Engineer: The target is a cupin type-2 domain-containing protein, with this sequence: MPKLDLSQIPFVGGSSYPGKLAEATAGRFVQRLGDADGLTQYGVNIVRLEPAGMSSLRHYHMEQDEFAIVLSGTCTLIDDDGEHEMQPGDCAAWPAGEPNGHHLVNKTDAPATFLVVGTRTPTETAYYSDLDMMVKDDADGESFTRKDGSPLTADQIGDDG

The starting design is a minibinder of 63 residues: LSEFLDGLTDKQRAYVLKLAQESADAAAEQGIDPDKRFTVQVKAAARYIKANGGHIIKEDFHY

In silico complex, binder last:
């Protein structure tokens, strides 16, 4: 049945960020819509951000386009040009290769949701704008490294100490 | 479920099962059938890998 029943698709927390960097997504939960009907050429997700939640660490993609539309609540888009408030119905789009690092944050006291679409490619490289980290994704999975390709340091992914 | 996992490498299989378990666990907490969600996620992730030359796409969007 091509009509999705969203009540049957859970919001899933967590991320693949290494070590303590995973805390960046503590307030983020993802409802994977495209997977329910087997879409393969792009991901389509509804993301819920709790108060203080962030969609990701701020970054840009080399090969994949991204698009977002706010569905409920208020998000703040943060990119190289500053902070931009987004209300329901407001959209943002980021072409592959544009080095404007971005993410959405919830600066309010209420939950917010947005729909995000990202293209899928056999390989990808993404660069994180606020720390010395990049990710490469290929047939064997993803690798997080520093931007020169060297391993992340204990200080970056360490422990609480 | 095994028919969707056939032909995957050990790393690909581990990825698919991890993602499916995370979805099922969240489903159980939210009053959604966890076994159905596990199966849906296995099918979706395995289908993607087979359609795209073995590439693992992380569904955790770094947007």
């Amino acid at each position: 049945m091509p009509k999705l029943d969203l009540s049957q698709i859970p919001f899933v927390g967590g991320s693949s960020y290494p070590g303590k960097l995973a805390e960046a997504t503590a307030g983020r939960f993802v409802q994977r819509l495209g997977d329910a009907d087997g879409l393969t050429q792009y991901g389509v997700n509804i993301v819920r951000l709790e108060p203080a939640g962030m969609s990701s660490l701020r970054h840009y993609h080399m090969e994949q386009d991204e698009f977002a539309i706010v569905l409920s609540g208020t998000c703040t888009l943060i990119d190289d040009d500053g902070e931009h408030e987004m209300q329901p119905g407001d959209c943002a789009a980021w072409p592959a290769g544009e080095p404007n690092g971005h993410h959405l944050v919830n600066k309010t006291d209420a939950p917010a949701t947005f729909l995000v679409v990202g293209t899928r490619t056999p390989t990808e490289t993404a660069y994180y704008s606020d720390l010395d980290m990049m990710v490469k994704d290929d047939a064997d999975g993803e690798s997080f490294t520093r931007k020169d390709g060297s391993p992340l340091t204990a200080d970056q992914i360490g422990d609480d100490g | 479920l095994s028919e969707f996992l056939d032909g995957l490498t050990d790393k690909q299989r581990a990825y698919v099962l991890k993602l499916a378990q995370e979805s099922a666990d969240a489903a159980a907490e939210q009053g959604i059938d966890p076994d159905k969600r596990f199966t849906v996620q296995v099918k979706a992730a395995a289908r993607y890998i087979k359609a795209n030359g073995g590439h693992i796409i992380k569904e955790d969007f770094h947007y």

How does it sit on the target?

Analyst: Every structure and outcome here is a computed prediction, untested by experiment. The binder's first helix and the following loop lay A26, A27, Q30 and I32 against the target's Q8 to V12 stretch. Its second helix runs past target D35, T40 and R120. Its tail, H55 to Y63, passes target P122 and D137 and ends among the strands, near target H59 and V116.

Engineer: With that as the reference, what does E59L do?

Analyst: It is predicted to bind about as well, so the reference stays. In the binder's tail, E59 touches target R32 and forms a salt bridge with R120, but lies near the negative D35. Leucine only grazes target D35 and R120. Losing an attraction and a repulsion together may even out.

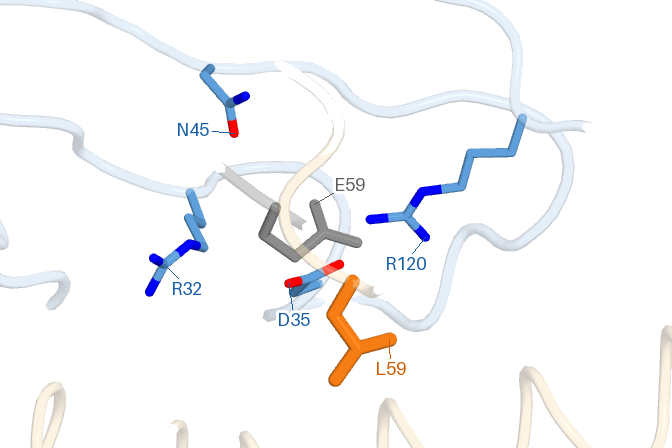
E59L is shown with the old side chain in gray, the new one in orange, and target R32, D35 and R120 in blue. Here and below, any dashes link polar atoms that lie close in one sampled model; only those that persist from model to model count as bonds in the text.

Engineer: What about A26W, in the first helix?

Analyst: That variant is predicted to bind far worse and is dropped. Binder A26 rests against target V12, and with tryptophan there is no reliable placement of the binder to examine. The likely reason is that a space suited to a methyl group cannot take an indole ring.

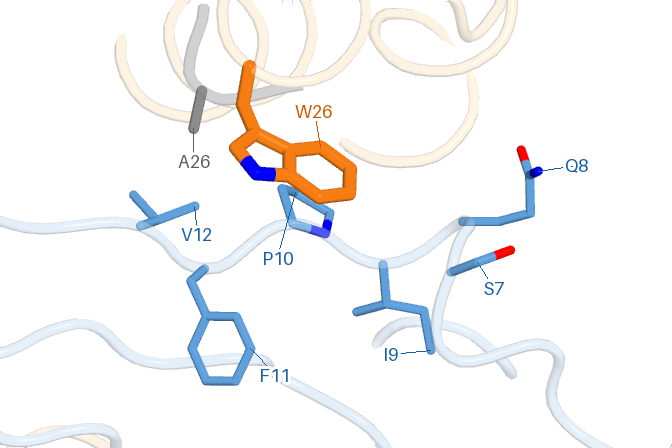
A26W is shown with the target stretch from S7 to V12.

Engineer: And V40W, in the second helix?

Analyst: Predicted binding is worse, so valine stays. Binder V40 just brushes target D35 and A36. Tryptophan presses against both, but binder Q41 loses its hydrogen bond to target D35. The added bulk may disturb the way this helix lies on the surface.

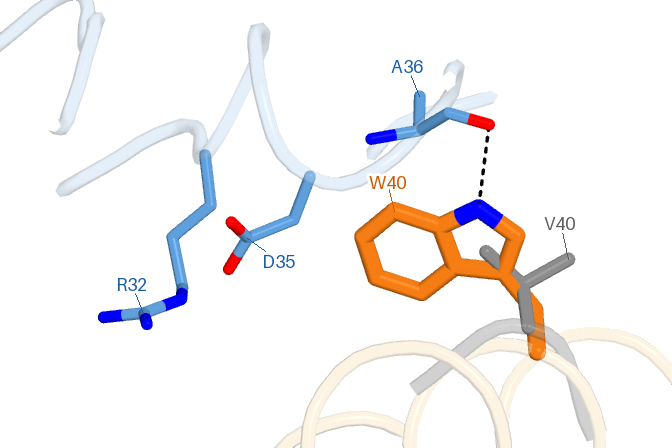
V40W appears beside target R32, D35 and A36.

Engineer: How does the pair A26Q/H55Y fare?

Analyst: It is predicted to bind far worse, and neither substitution is kept. In the reference, binder A26 meets target V12, while binder H55 hydrogen-bonds to the backbone of target P122 and touches D137 and D138. The variant has no trustworthy pose, and this step alone cannot separate the two effects.

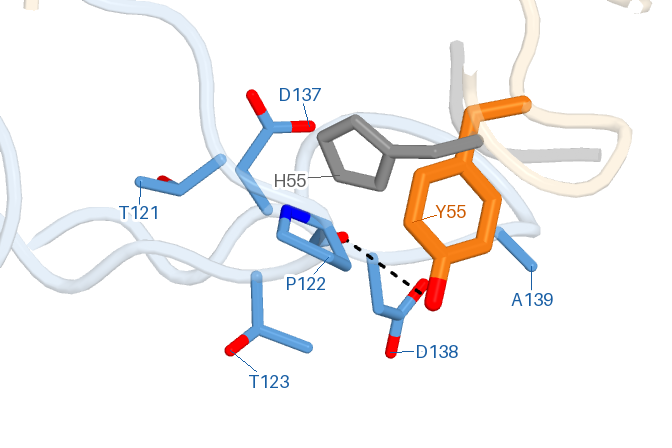
H55Y is shown with target P122, D137 and D138.

Engineer: What happens with H62K, near the tip of the tail?

Analyst: Predicted binding is essentially unchanged, and histidine stays. Binder H62 makes backbone hydrogen bonds to target H59 and H61 and another hydrogen bond to Y128. Lysine simply leans on target H61, which suggests that those bonds are not essential.

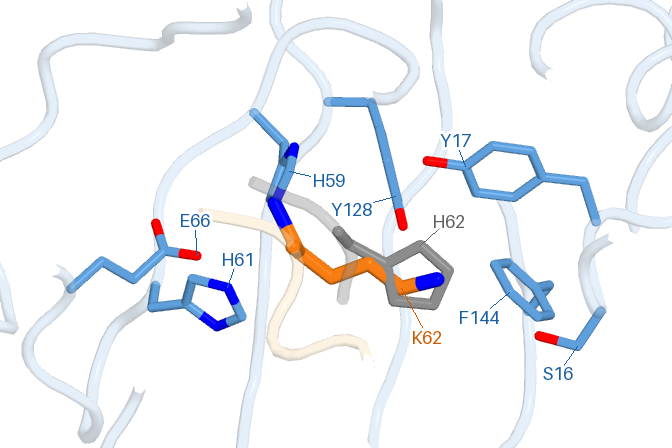
H62K is shown among target H59, H61 and Y128.

Engineer: Does reversing a charge with E22R matter?

Analyst: The variant is predicted to bind much the same and is not adopted. In the first helix, binder E22 hardly reaches target V12. Arginine hydrogen-bonds to the backbone of target G13, but binder Q41 loses its bond to target D35, and binder E59 its salt bridge to target R120. Gain and losses may offset each other.

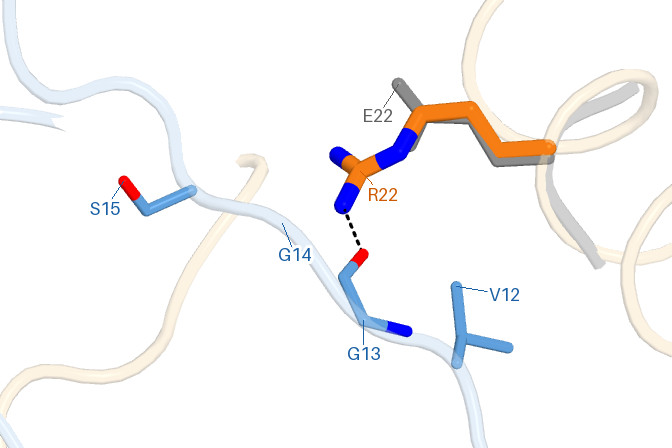
E22R appears alongside target V12, G13 and G14.

Engineer: What does K58Y do in the tail?

Analyst: It is predicted to bind better and becomes the reference. Binder K58 lies against target E142, whereas the tyrosine finds no consistent partner. Elsewhere, binder N52 gains a hydrogen bond to the backbone of target T40, and binder Q41 loses its bond to target D35. These contacts do not clearly explain the improvement.

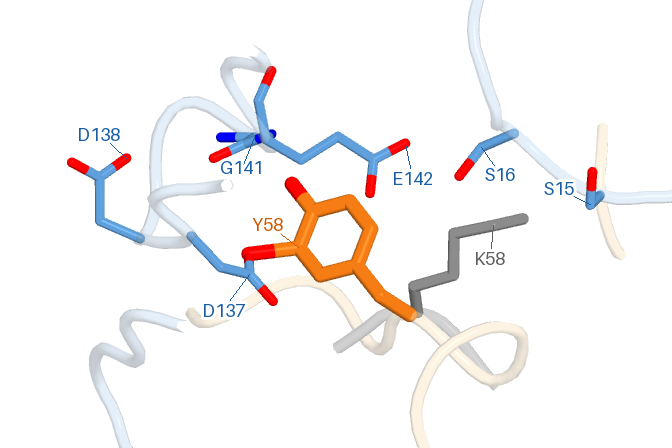
K58Y is shown with target D137, G141 and E142.

Engineer: And F61Y on that background?

Analyst: There is no real change in predicted binding, so the reference stands. Here binder F61 makes a backbone hydrogen bond to target H61 and touches V135. Tyrosine meets target V116 instead, and binder H55 loses contact with target D137. One hydrophobic contact seems to stand in for another.

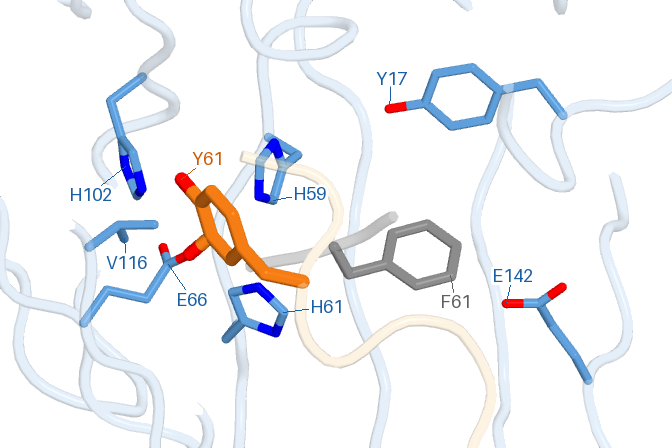
F61Y appears among target Y17, H61 and V116.

Engineer: How about Q30Y, back in the first helix?

Analyst: This one is predicted to bind worse and is set aside. Binder Q30 touches target P10 and hydrogen-bonds to the backbone of F11. Tyrosine touches both but bonds to target R48 instead. Binder R37 gains a bond to the backbone of target Q8, while binder A27 comes off target P10. The original close fit may be worth more than the new bonds.

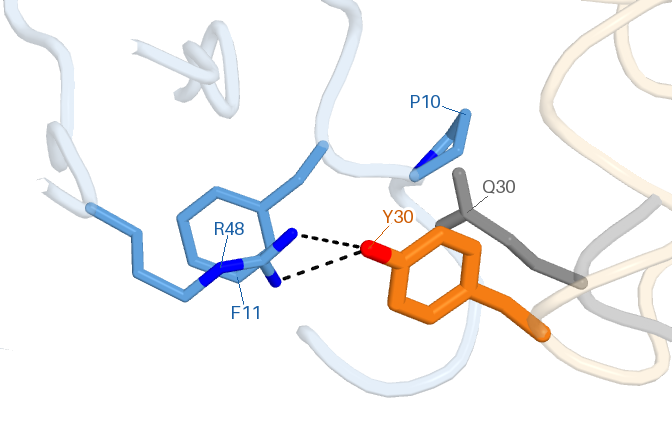
Q30Y is shown with target P10, F11 and R48.

Engineer: What does H55Y do alone?

Analyst: It is predicted to bind about equally well and is not kept. Tyrosine preserves the contacts with target P122 and D138 but gives up histidine's hydrogen bond to D137, and binder N52 loses its bond to target T40. This points to A26Q as the trouble in the earlier pair, although the reference has changed since.

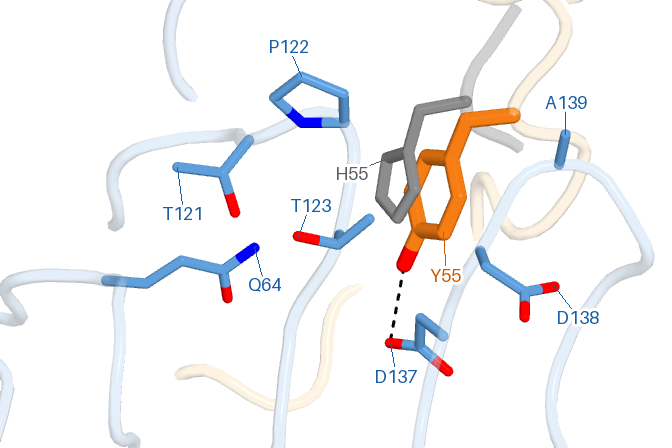
H55Y appears beside target P122, D137 and D138.

Engineer: And Y63R, at the binder's C-terminus?

Analyst: Predicted binding holds level, and tyrosine remains. Binder Y63 rests on target V116. Arginine instead touches target H61, hydrogen-bonds to H59 and Q64, and forms a salt bridge with D137, while binder E59 pairs with target R28. The cost of stripping water from charged groups may absorb the benefit.

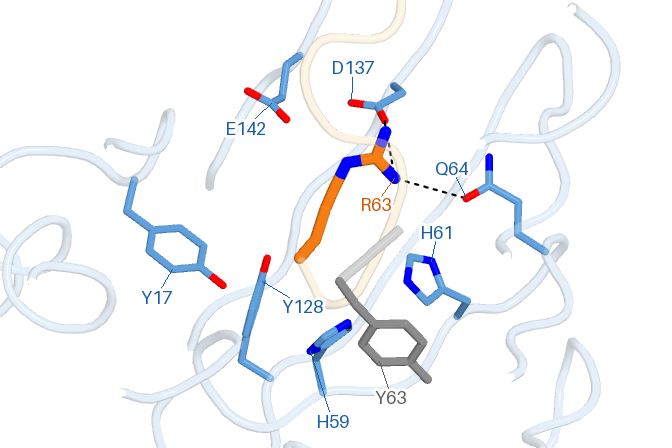
Y63R is shown with the old binder laid onto the new pose, near target H59, H61, Q64 and D137.

Engineer: What comes of A27L?

Analyst: The design is predicted to bind far worse, so alanine stays. Binder A27 sits against target P10, and the leucine variant cannot be placed with confidence. As with its neighbour A26, the first helix probably approaches too closely here to allow a larger side chain.

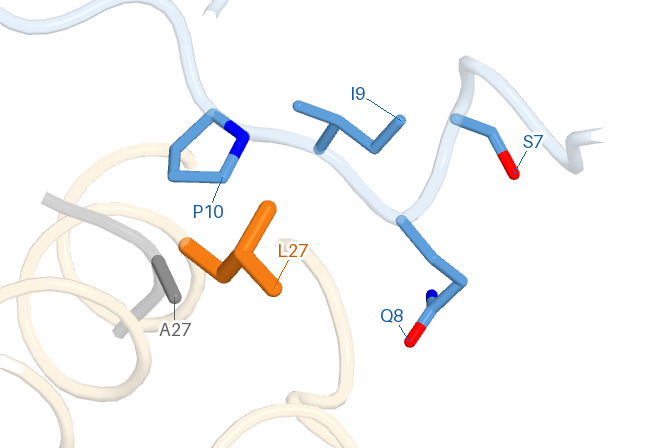
A27L is shown with target S7, Q8, I9 and P10.

Engineer: And Y48I, in the second helix?

Analyst: It is predicted to bind better, and joins K58Y in the reference. Binder Y48 touches only target R120 at this stage, whereas isoleucine fits against D35, T40 and R120. Binder I56 gains a backbone hydrogen bond with target D138 and binder F61 meets target R28, though binder K11 loses its bond to target D140. A compact, branched side chain may seat the helix more snugly.

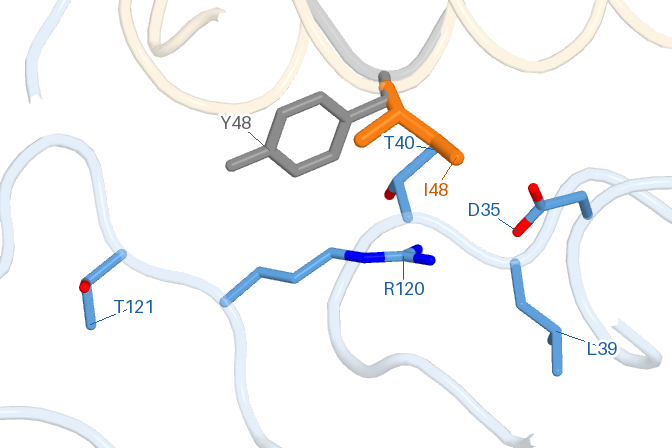
Y48I appears among target D35, T40 and R120.

Engineer: What does the step R37A/F61Y give?

Analyst: The pair is predicted to bind better, and both are carried forward. In the second helix, alanine keeps little of binder R37's contact with target P10. In the tail, binder F61 touches target R28, whereas Y61 nestles among target Y17, V135, D137, E142 and F144, hydrogen-bonding to D137 and, through its backbone, to Y17.

The pose also shifts. Binder K11 and H55 bond to the backbones of target D140 and P122, while bonds to target T40 and T121 disappear. A ring bearing a hydroxyl suits this partly aromatic, partly acidic site, but F61Y alone is neutral on an earlier reference and R37A is never isolated, so neither can take sole credit.

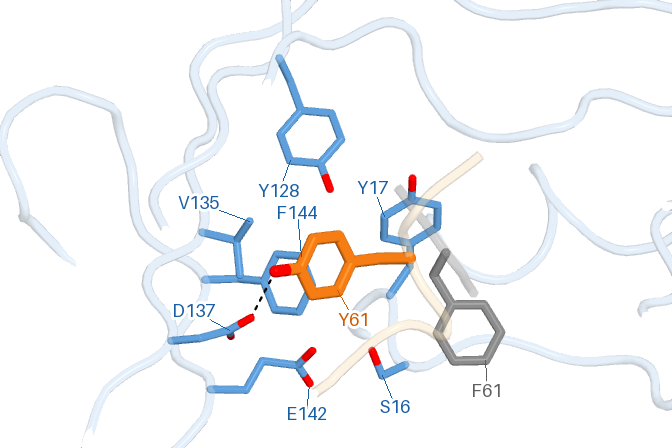
F61Y is shown among target Y17, V135, D137, E142 and F144.

Engineer: How does I32V/I57W compare with that reference?

Analyst: It is predicted to bind worse and is discarded. In the loop between the helices, binder I32 touches target Q8 and P10, but valine reaches only Q8. In the tail, binder I57 lies on target R120, while tryptophan merely skims D137. Binder Q41 and Y58 also lose contacts, though N52 regains its bond to target T40. Either substitution could be responsible.

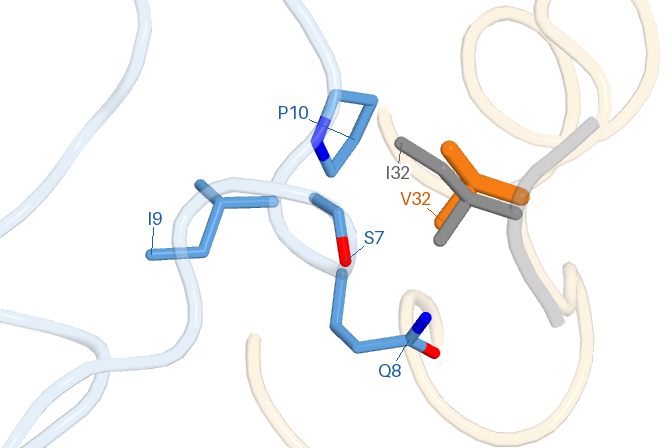
I32V appears beside target Q8, I9 and P10.

Engineer: What about E22K?

Analyst: Predicted binding is about the same, and the reference is retained. Like glutamate, lysine stays at the fringe, scarcely meeting target V12 and G13. Binder E59 gains a salt bridge with target R32, to no evident benefit. Together with E22R, this suggests that charge at binder position 22 matters little.

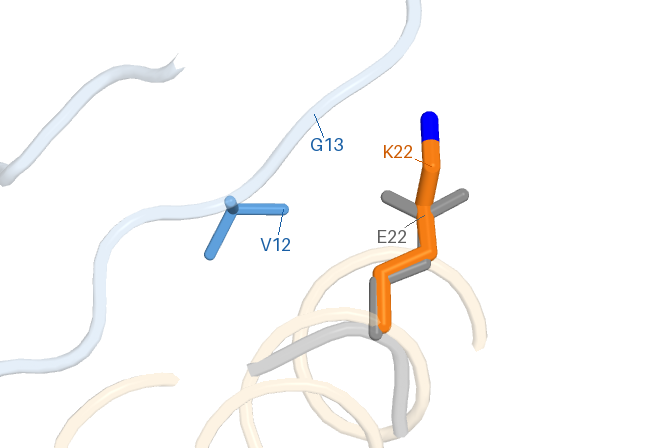
E22K is shown next to target V12 and G13.

Engineer: And Y63I?

Analyst: The two are predicted to bind similarly, so tyrosine stays. Binder Y63 now lies among target R28, V30, N45, V47, S55 and V116, with hydrogen bonds to N45 and S55. Isoleucine meets target W94, L104, F114 and V116, and its backbone bonds to S55 and S56. Binder Q41 and Y61 lose their bonds to target D35 and Y17, which the new hydrophobic contacts may make up for.

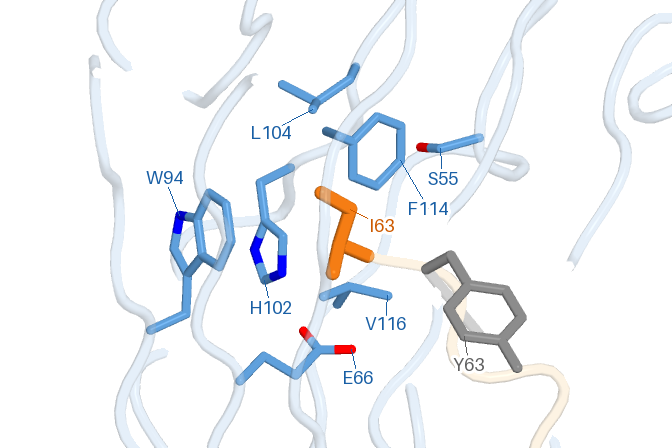
Y63I appears among target S55, W94, L104, F114 and V116.

Engineer: What does K11R do, early in the first helix?

Analyst: It makes no appreciable difference to predicted binding and is not taken up. Binder K11 hydrogen-bonds to the backbone of target D140, and arginine bonds to that of neighbouring A139. This looks like an even trade between long, positive side chains.

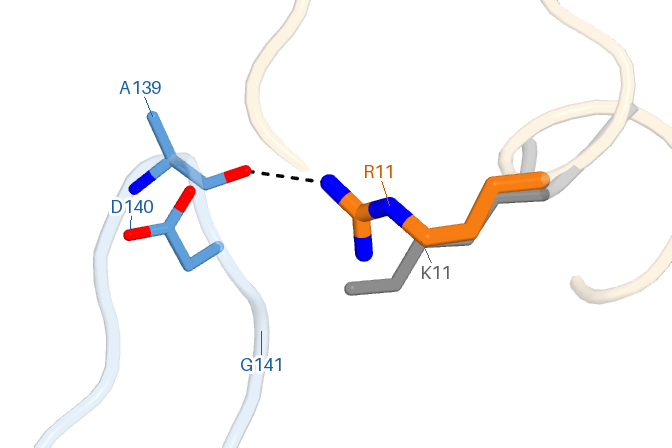
K11R is shown with target A139, D140 and G141.

Engineer: And K11N at the same position?

Analyst: It is also predicted to bind about as well, and lysine stays. The shorter, neutral asparagine loses the bond to target D140 and makes no lasting contact, so that bond probably contributes little.

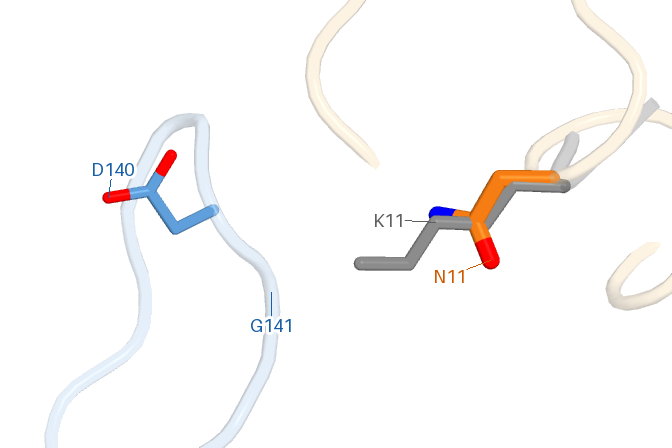
K11N is shown with target D140 and G141.

Engineer: Which design comes out best overall?

Analyst: The one carrying R37A/Y48I/K58Y/F61Y. It is predicted to bind far better than the start, and its interface is modelled with confidence. Its sequence is: LSEFLDGLTDKQRAYVLKLAQESADAAAEQGIDPDKAFTVQVKAAARIIKANGGHIIYEDYHY

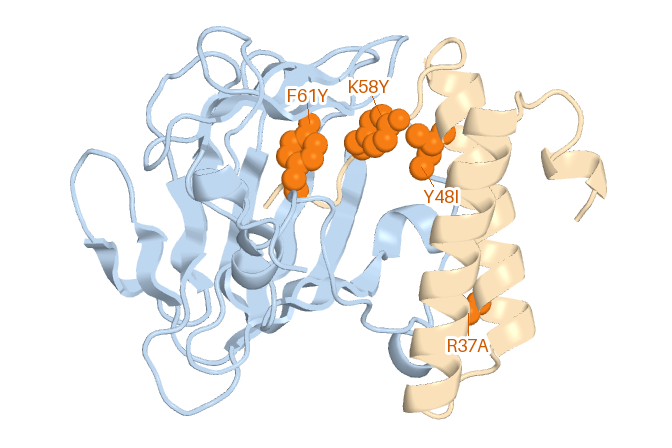
The whole final complex is shown with the target in pale blue, the binder in pale orange, and the side chains that differ from the start as orange spheres.

Engineer: So what does this target want from a binder?

Analyst: Along target Q8 to V12, the predictions favor a close fit: alanines at binder positions 26 and 27, a glutamine at 30 bonding to the target backbone, and probably isoleucine at 32. In the second helix, they favor a compact isoleucine at 48 against target T40 and R120. In the tail, they favor tyrosine at 58, which ends up against target D137, G141 and E142, and tyrosine at 61 near target Y17 and F144, the latter in combination with alanine at binder position 37.

Binder positions 11, 22, 55, 59, 62 and 63 tolerate the substitutions tried, and extra polar contacts there bring no predicted gain. The changes to avoid are bulky aromatics at binder positions 30 and 40, the I32V/I57W pair and, above all, larger side chains at 26 and 27.